# A nanobody against a DUF7344 protein

The starting design is a nanobody modelled against the largely helical face of a DUF7344 domain-containing protein from unclassified Halobacteriales. All structures and binding outcomes here are computational estimates, and none has been measured.

Target, possibly one domain of the protein: MSTSSSPAERTGTADLTTDERHRLLSNDRRRATLAVLGDRTAPVKLADLAAAVANRMTDADAADEELVDRMKASLHHAHLPKMDSLGVVEYEPGTCRVESYRPVPDAAVI

Starting nanobody: QVQLVESGGGLVQVGGSLRLSCVVSGSLDEDYFIGWYRQAPGKRREMVADIYNADGTYYAGSVKGRFTISRDNAKKTSYLQMNNVKPEDTGVYYCRLDDWGAYWGQGTQVTVSS

Computed backbone of the complex, before any changes:
């Protein structure tokens, strides 16, 4: 007897409608955030995420502290809550941590 | 479709003041950041100031205390008041709106002369 039926419970990918996916990917900061999260293991501190996202989005070897601080504000107030509302991340604003995230299919395949 | 139009750029003397405006048109969701970025020739575009909904303004260290961002939601307009301008403030100033999408204006030139 084969047990080749794959358990559906093992997929961790986000389940987004076409409209939700377009919204999610319509902003370069969220695309960069997804890329950084794909290289990390949750939980991820906002400060570490913002630094990595800011570095990814600059041509310099490292983003300066002012750019990182503004990225932290942008992620905290706007982007992480939007991504949480779509089920892409679990963001805890009280501790400033991304507790978990779900891969978004085809974000990198384009 | 969201569109942004900047105005108010021009020539200003060192130590002077200038006010930039960004008029937003189109359909928006509930919350958005609107901010100002600038680009000097040969340099990367850098964030200058952001304003979020009801609660937050953020400034680059290089402009803090000299520039003020504000918004008038009834007019769908953001303002950047530039006071005590310096030669390094010269550049093309862009407004950017972060809703679900990232939207940019076409830019307005600010030139600080001595």
């Amino acid at each position: 007897m084969s047990t080749s039926s794959s358990p559906a419970e093992r997929t961790g990918t986000a389940d987004l409608t076409t409209d939700e996916r377009h919204r999610l990917l319509s902003n370069d900061r969220r695309r960069a955030t997804l890329a950084v999260l794909g290289d990390r293991t949750a939980p991820v501190k906002l400060a570490d995420l913002a630094a990595a996202v800011a570095n990814r989005m600059t041509d310099a070897d490292a983003a300066d502290e002012e750019l990182v601080d503004r990225m932290k504000a942008s992620l905290h107030h706007a982007h992480l809550p939007k991504m949480d509302s779509l089920g892409v991340v679990e963001y805890e604003p009280g501790t400033c941590r991304v507790e978990s995230y779900r891969p978004v299919p085809d974000a990198a395949v384009i | 479709q969201v569109q942004l139009v900047e105005s108010g750029g021009g020539l200003v003397q060192v130590g002077g003041s200038l006010r930039l405006s960004c008029v937003v048109s189109g359909s928006l969701d509930e919350d958005y950041f609107i901010g100002w970025y600038r680009q000097a020739p040969g340099k990367r575009r850098e964030m200058v100031a952001d304003i979020y909904n009801a609660d937050g303004t953020y400034y680059a260290g290089s402009v803090k205390g000299r520039f003020t961002i504000s918004r008038d939601n009834a007019k769908k307009t953001s303002y950047l008041q530039m006071n005590n301008v310096k030669p390094e403030d010269t550049g093309v100033y862009y407004c950017r709106l972060d809703d679900w999408g990232a939207y940019w204006g076409q830019g307005t030139q600010v030139t600080v002369s001595s």

Numbering is sequential along each chain, without an antibody scheme. In the binder's CDR3 loop, W100 lies against target R23, R30, K82 and L86, D98 meets target N27 and R29, and R96 pairs with target D28. Binder F33, M47, Y52 and Y58 cover the target helix bearing R70, A73, S74 and H77. Substitutions are always in the binder, and each design is built from and compared with the running best.

## The three CDR loops

What does D31→N + Y52→K do? Predicted affinity is about the same, so the start remains the running best. In CDR1, neither D31 nor N31 makes a steady contact. In CDR2, lysine rests on target H77 as tyrosine does, perhaps using its long hydrocarbon stem.

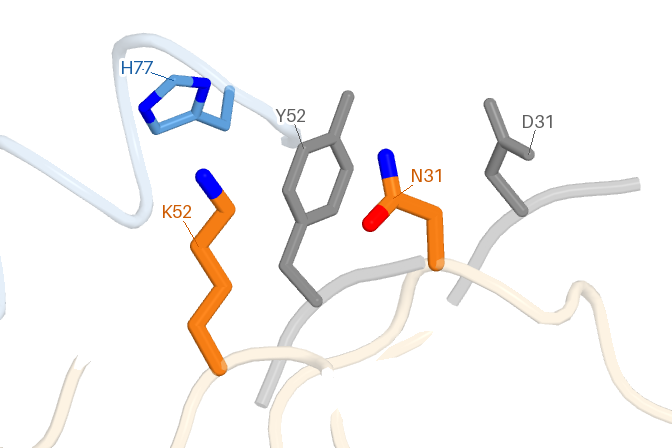
D31→N + Y52→K with target H77; close-ups show old side chains in gray, new ones in orange and target residues in blue. Here and below, any dashes link polar atoms that lie close in one sampled model; the text goes by what most predictions agree on, which may be fewer bonds.

How does Y52→L + D98→Q fare? It is predicted to destabilize the complex severely. Y52 contacts target H77, while D98 hydrogen-bonds to target N27 and forms a salt bridge with R29. Neutral glutamine cannot supply that bridge, but no reliable binding mode emerges, and either substitution could be responsible.

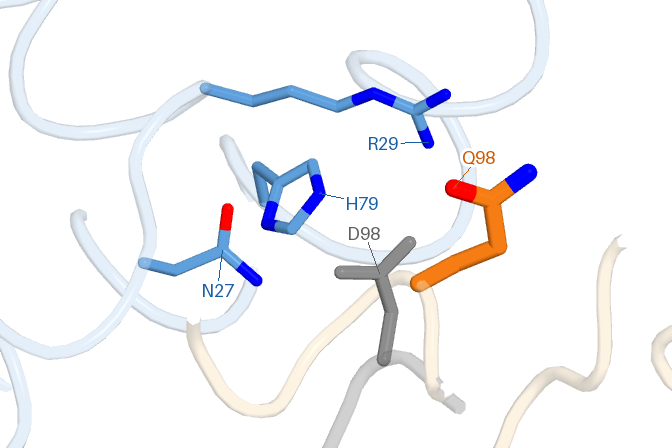
D98→Q laid onto the earlier pose, with target N27, R29 and H79.

What follows from L28→D in CDR1? It is expected to reduce affinity. Neither side chain holds a steady contact, and CDR3 actually gains hydrogen bonds to target H79 and R30. The contacts do not explain the decline.

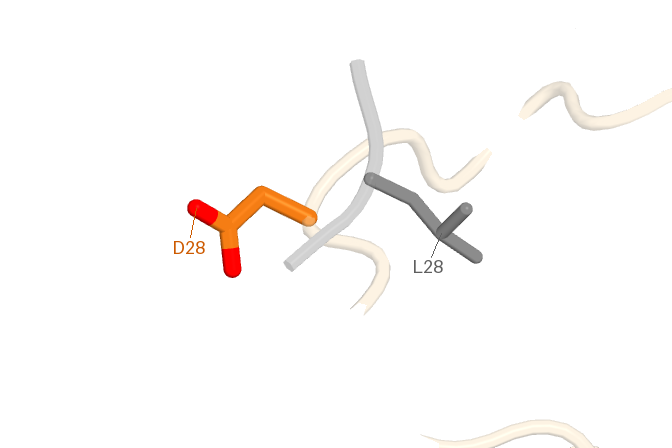
L28→D, with the old binder laid onto the new pose and no target residue near enough to draw.

What is the effect of D98→S? The complex is predicted to be destabilized. Short, uncharged serine only grazes target R29, giving up both the salt bridge and the bond to N27. The binder shifts, and its Y37 trades target R29 for R70. The carboxylate probably helps hold CDR3 in position.

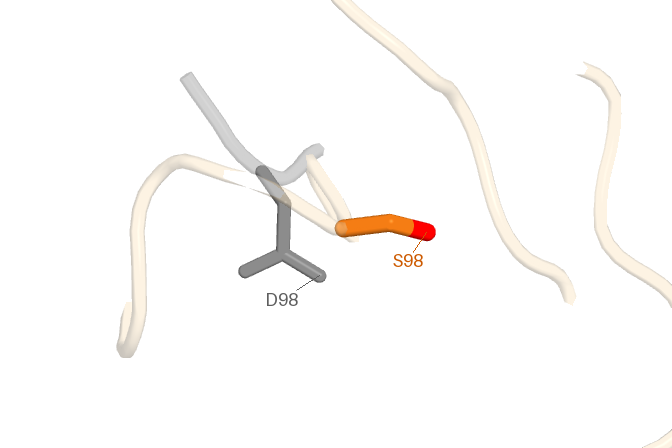
D98→S, with the old binder laid onto the new pose and no target residue near enough to draw.

How does Y52→T + W100→E compare? A steep reduction in affinity is expected. Both aromatic rings are gone, one from target H77 and the other from the R23, R30, K82 and L86 patch. The model cannot place this binder with confidence, and the two effects cannot be separated.

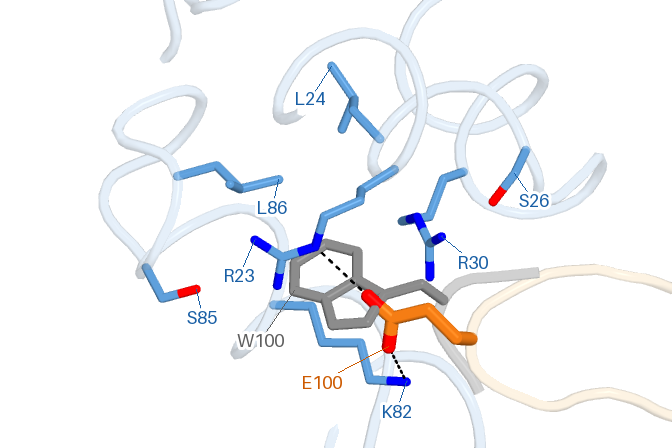
W100→E with target R23, L24, S26, R30, K82, S85 and L86.

What comes of L28→D + D99→S? The pair is predicted to stabilize the complex and becomes the running best. Position 28 still has no steady partner. D99 only brushes target N27, R30 and K82, whereas S99 bonds to N27 and R30 through its backbone. Binder D29 and D31 also engage target K82. Since L28→D alone is unfavorable, serine makes the difference in this background, perhaps by letting CDR3 settle closer.

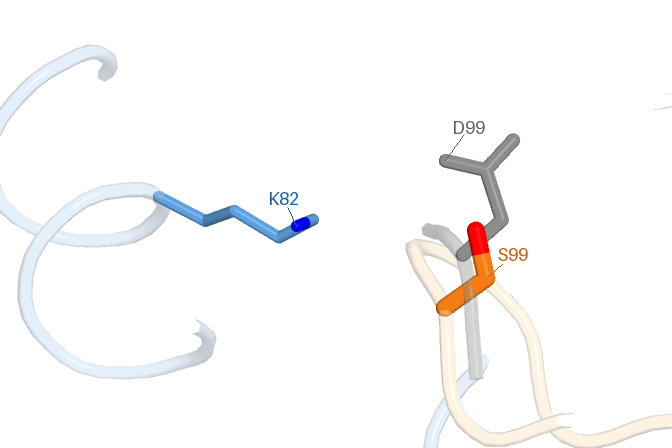
D99→S with target K82.

What happens with Y58→S + D98→L? This design is predicted to destabilize the complex greatly and has no dependable pose. In the running best, CDR2's Y58 covers target D69, R70 and A73, and D98 bonds to target N27, S74, H79 and R29. Serine offers little packing surface and leucine no polar side-chain bonds, so both may contribute.

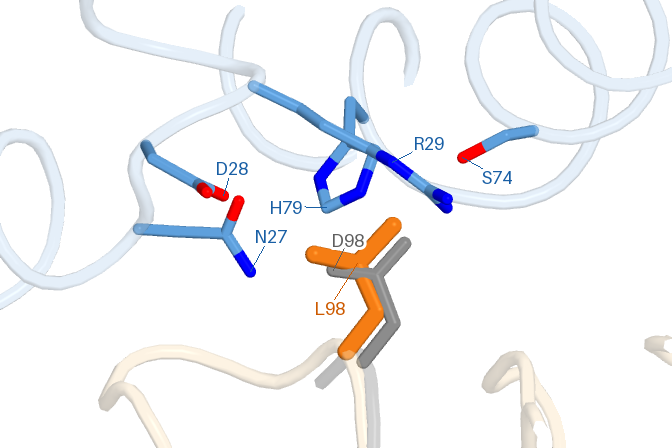
D98→L laid onto the earlier pose, with target N27, D28, R29, S74 and H79.

What does W100→E do by itself? It is expected to reduce affinity. Glutamate merely skims target H22, R23 and S26, losing tryptophan's packing and its backbone bonds to S26 and R30. The binder moves, and its F33 leaves target A73 and S74. Although the patch is basic, a broad ring against the arginine and lysine stems seems to suit it better than an opposite charge.

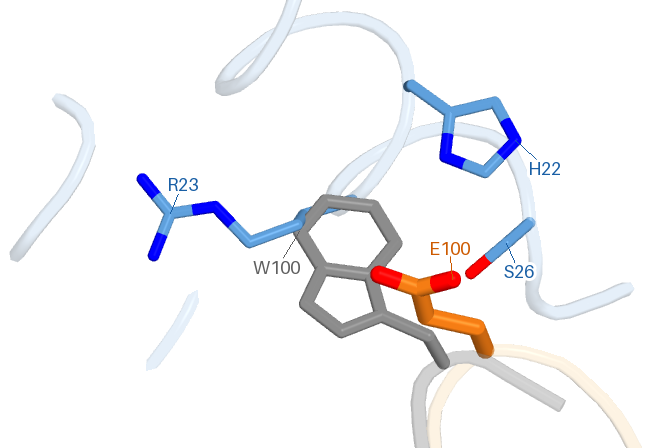
W100→E, with the old binder laid onto the new pose, beside target H22, R23 and S26.

How does G56→V in CDR2 turn out? Affinity is expected to be enhanced, and valine is carried forward. Glycine has no steady contact, while valine joins binder Y52 against target H77. The added nonpolar surface plausibly encloses the histidine more fully.

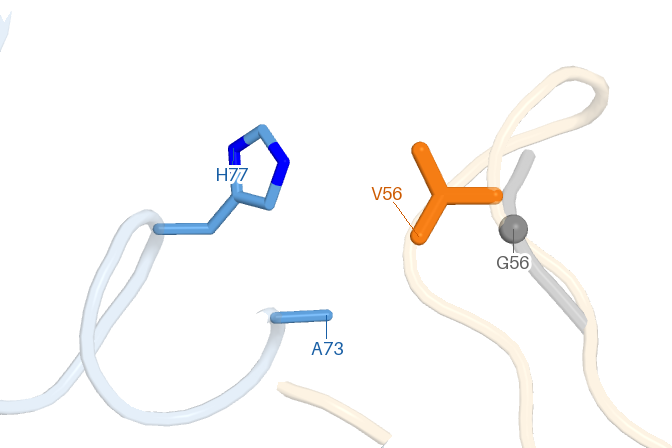
G56→V with target A73 and H77.

## CDR1 and CDR3 at the basic patch

What results from D31→I? It is predicted to destabilize the complex sharply. The backbone of D31 hydrogen-bonds to target K82, but I31 holds no steady contact. Because the lost bond is a backbone one, the branched, nonpolar side chain may act indirectly, by altering how CDR1 sits.

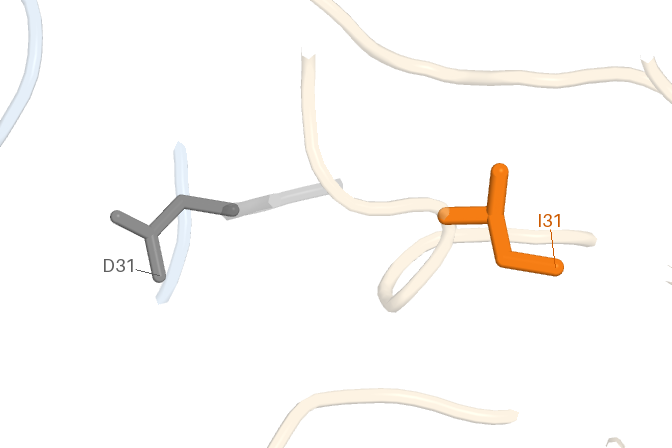
D31→I, with the old binder laid onto the new pose and no target residue near enough to draw.

How does W100→E behave with V56 present? It is expected to reduce affinity drastically, and no trustworthy pose is found. The extra packing on target H77 apparently cannot make up for removing the ring from target R23, R30, K82 and L86.

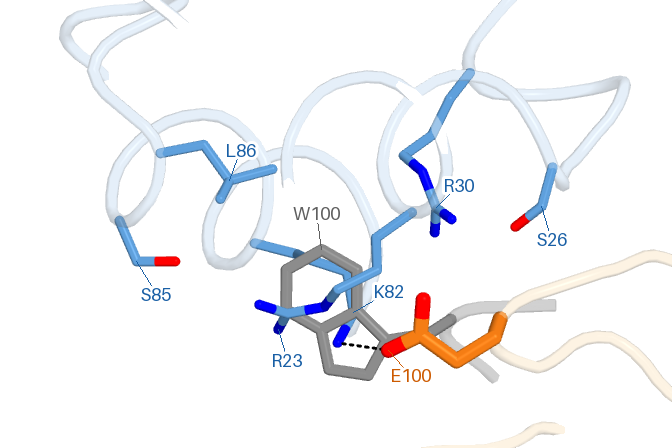
W100→E with target R23, S26, R30, K82, S85 and L86.

What about G101→P in CDR3? Strong destabilization of the complex is predicted, with the binder's placement left uncertain. G101 makes a backbone hydrogen bond to target N27. Proline lacks an amide hydrogen and restricts the backbone, either of which could disturb the loop beside W100.

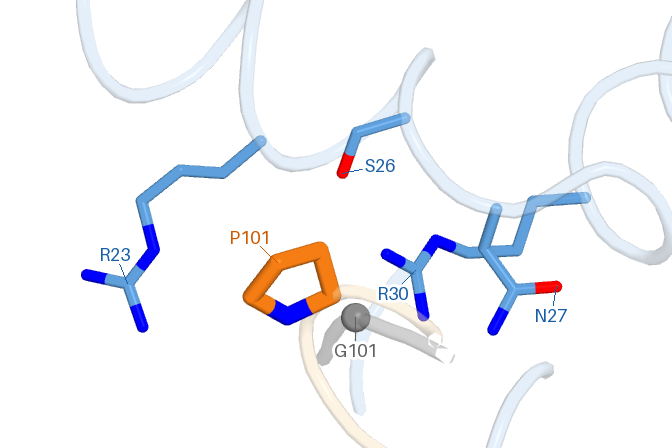
G101→P with target R23, S26, N27 and R30.

## CDR2 and the end of CDR3

What does Y52→R + A102→D bring? Together they are expected to reduce affinity. Arginine keeps the contact with target H77, and D102 forms a salt bridge with target R29 where alanine only brushes S26 and N27. However, binder R96 loses target D28 and lies near the like-charged target R70, which may offset the new bridge.

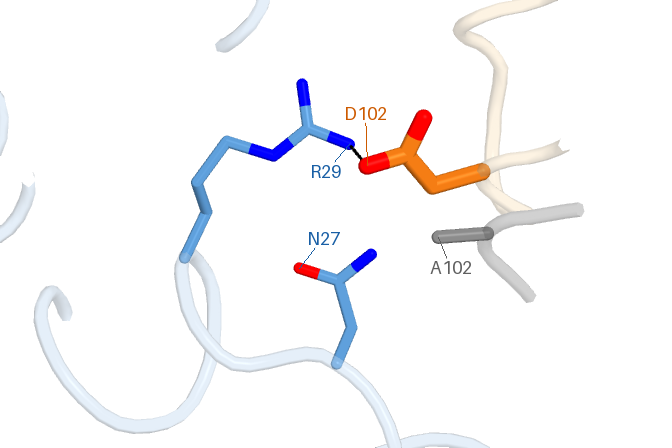
A102→D with target N27 and R29.

How does W100→D fare? It is predicted to destabilize the complex heavily, leaving no credible binding mode. Aspartate is even shorter than glutamate and presumably cannot span the surface that tryptophan covers between target R23 and L86.

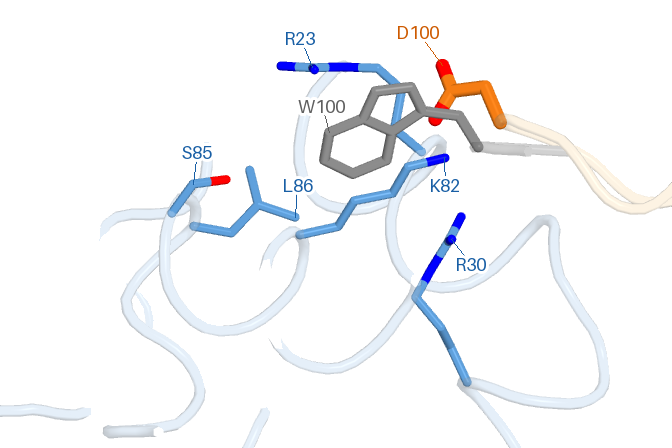
W100→D with target R23, R30, K82, S85 and L86.

What does A102→D do alone? It is predicted to stabilize the complex and joins the running best. Like alanine, aspartate only skims target S26 and N27. Salt bridges from binder D50 to target R70 and binder R96 to target D28 even disappear, so the contacts leave the gain unexplained, though longer-range attraction to the basic patch is possible. The comparison implicates Y52→R in the earlier pair's decline.

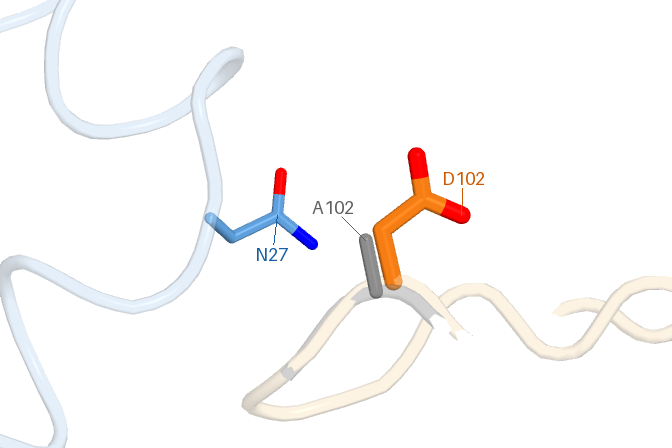
A102→D with target N27.

What is the result of D29→W + D102→Y? Affinity is expected to be greatly reduced. Y102 lies against target N27 and R29 and hydrogen-bonds to R29, but CDR1's W29 finds no steady partner where D29 forms a salt bridge with target K82. Losing that bridge, or negative charge generally, may outweigh the new contacts; neither substitution can be singled out.

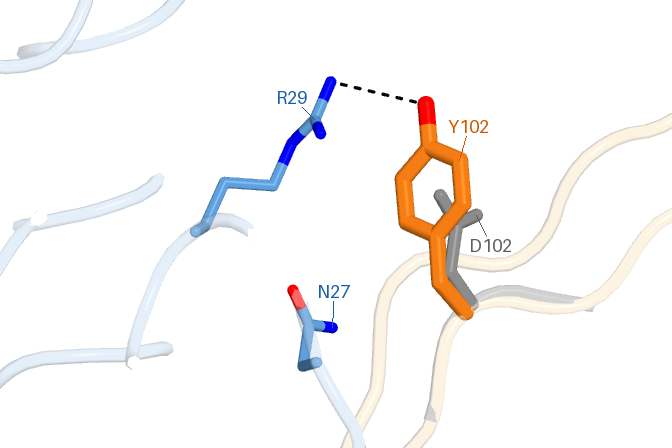
D102→Y with target N27 and R29.

## The whole interface

The overall best design carries L28→D + G56→V + D99→S + A102→D and is predicted to form a far more stable complex than the start. In its confidently modelled interface, binder D28 now forms a salt bridge with target R23.

Final nanobody: QVQLVESGGGLVQVGGSLRLSCVVSGSDDEDYFIGWYRQAPGKRREMVADIYNADVTYYAGSVKGRFTISRDNAKKTSYLQMNNVKPEDTGVYYCRLDSWGDYWGQGTQVTVSS

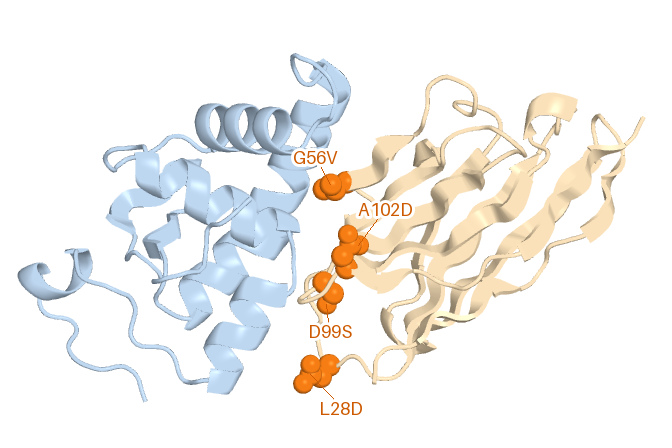
The final complex, with the target pale blue, the binder pale orange and the substituted side chains as orange spheres.

The predictions favor a binder centered on CDR3: a large aromatic at 100 against target R23, R30, K82 and L86, and aspartate at 98 for target N27, R29, S74 and H79. Small residues, S99 and G101, accompany the backbone bonds to target N27, and aspartate is preferred to alanine at 102. In CDR1, they favor keeping D29 and D31 near target K82. Along the target helix from R70 to H77, the favored design packs with F33, M47, Y52, V56 and Y58.

The predictions argue against acids at binder position 100, uncharged replacements at 98, proline at 101, isoleucine at 31 and probably arginine at 52. Negative charge suits parts of this basic face, but it does not appear to replace aromatic packing.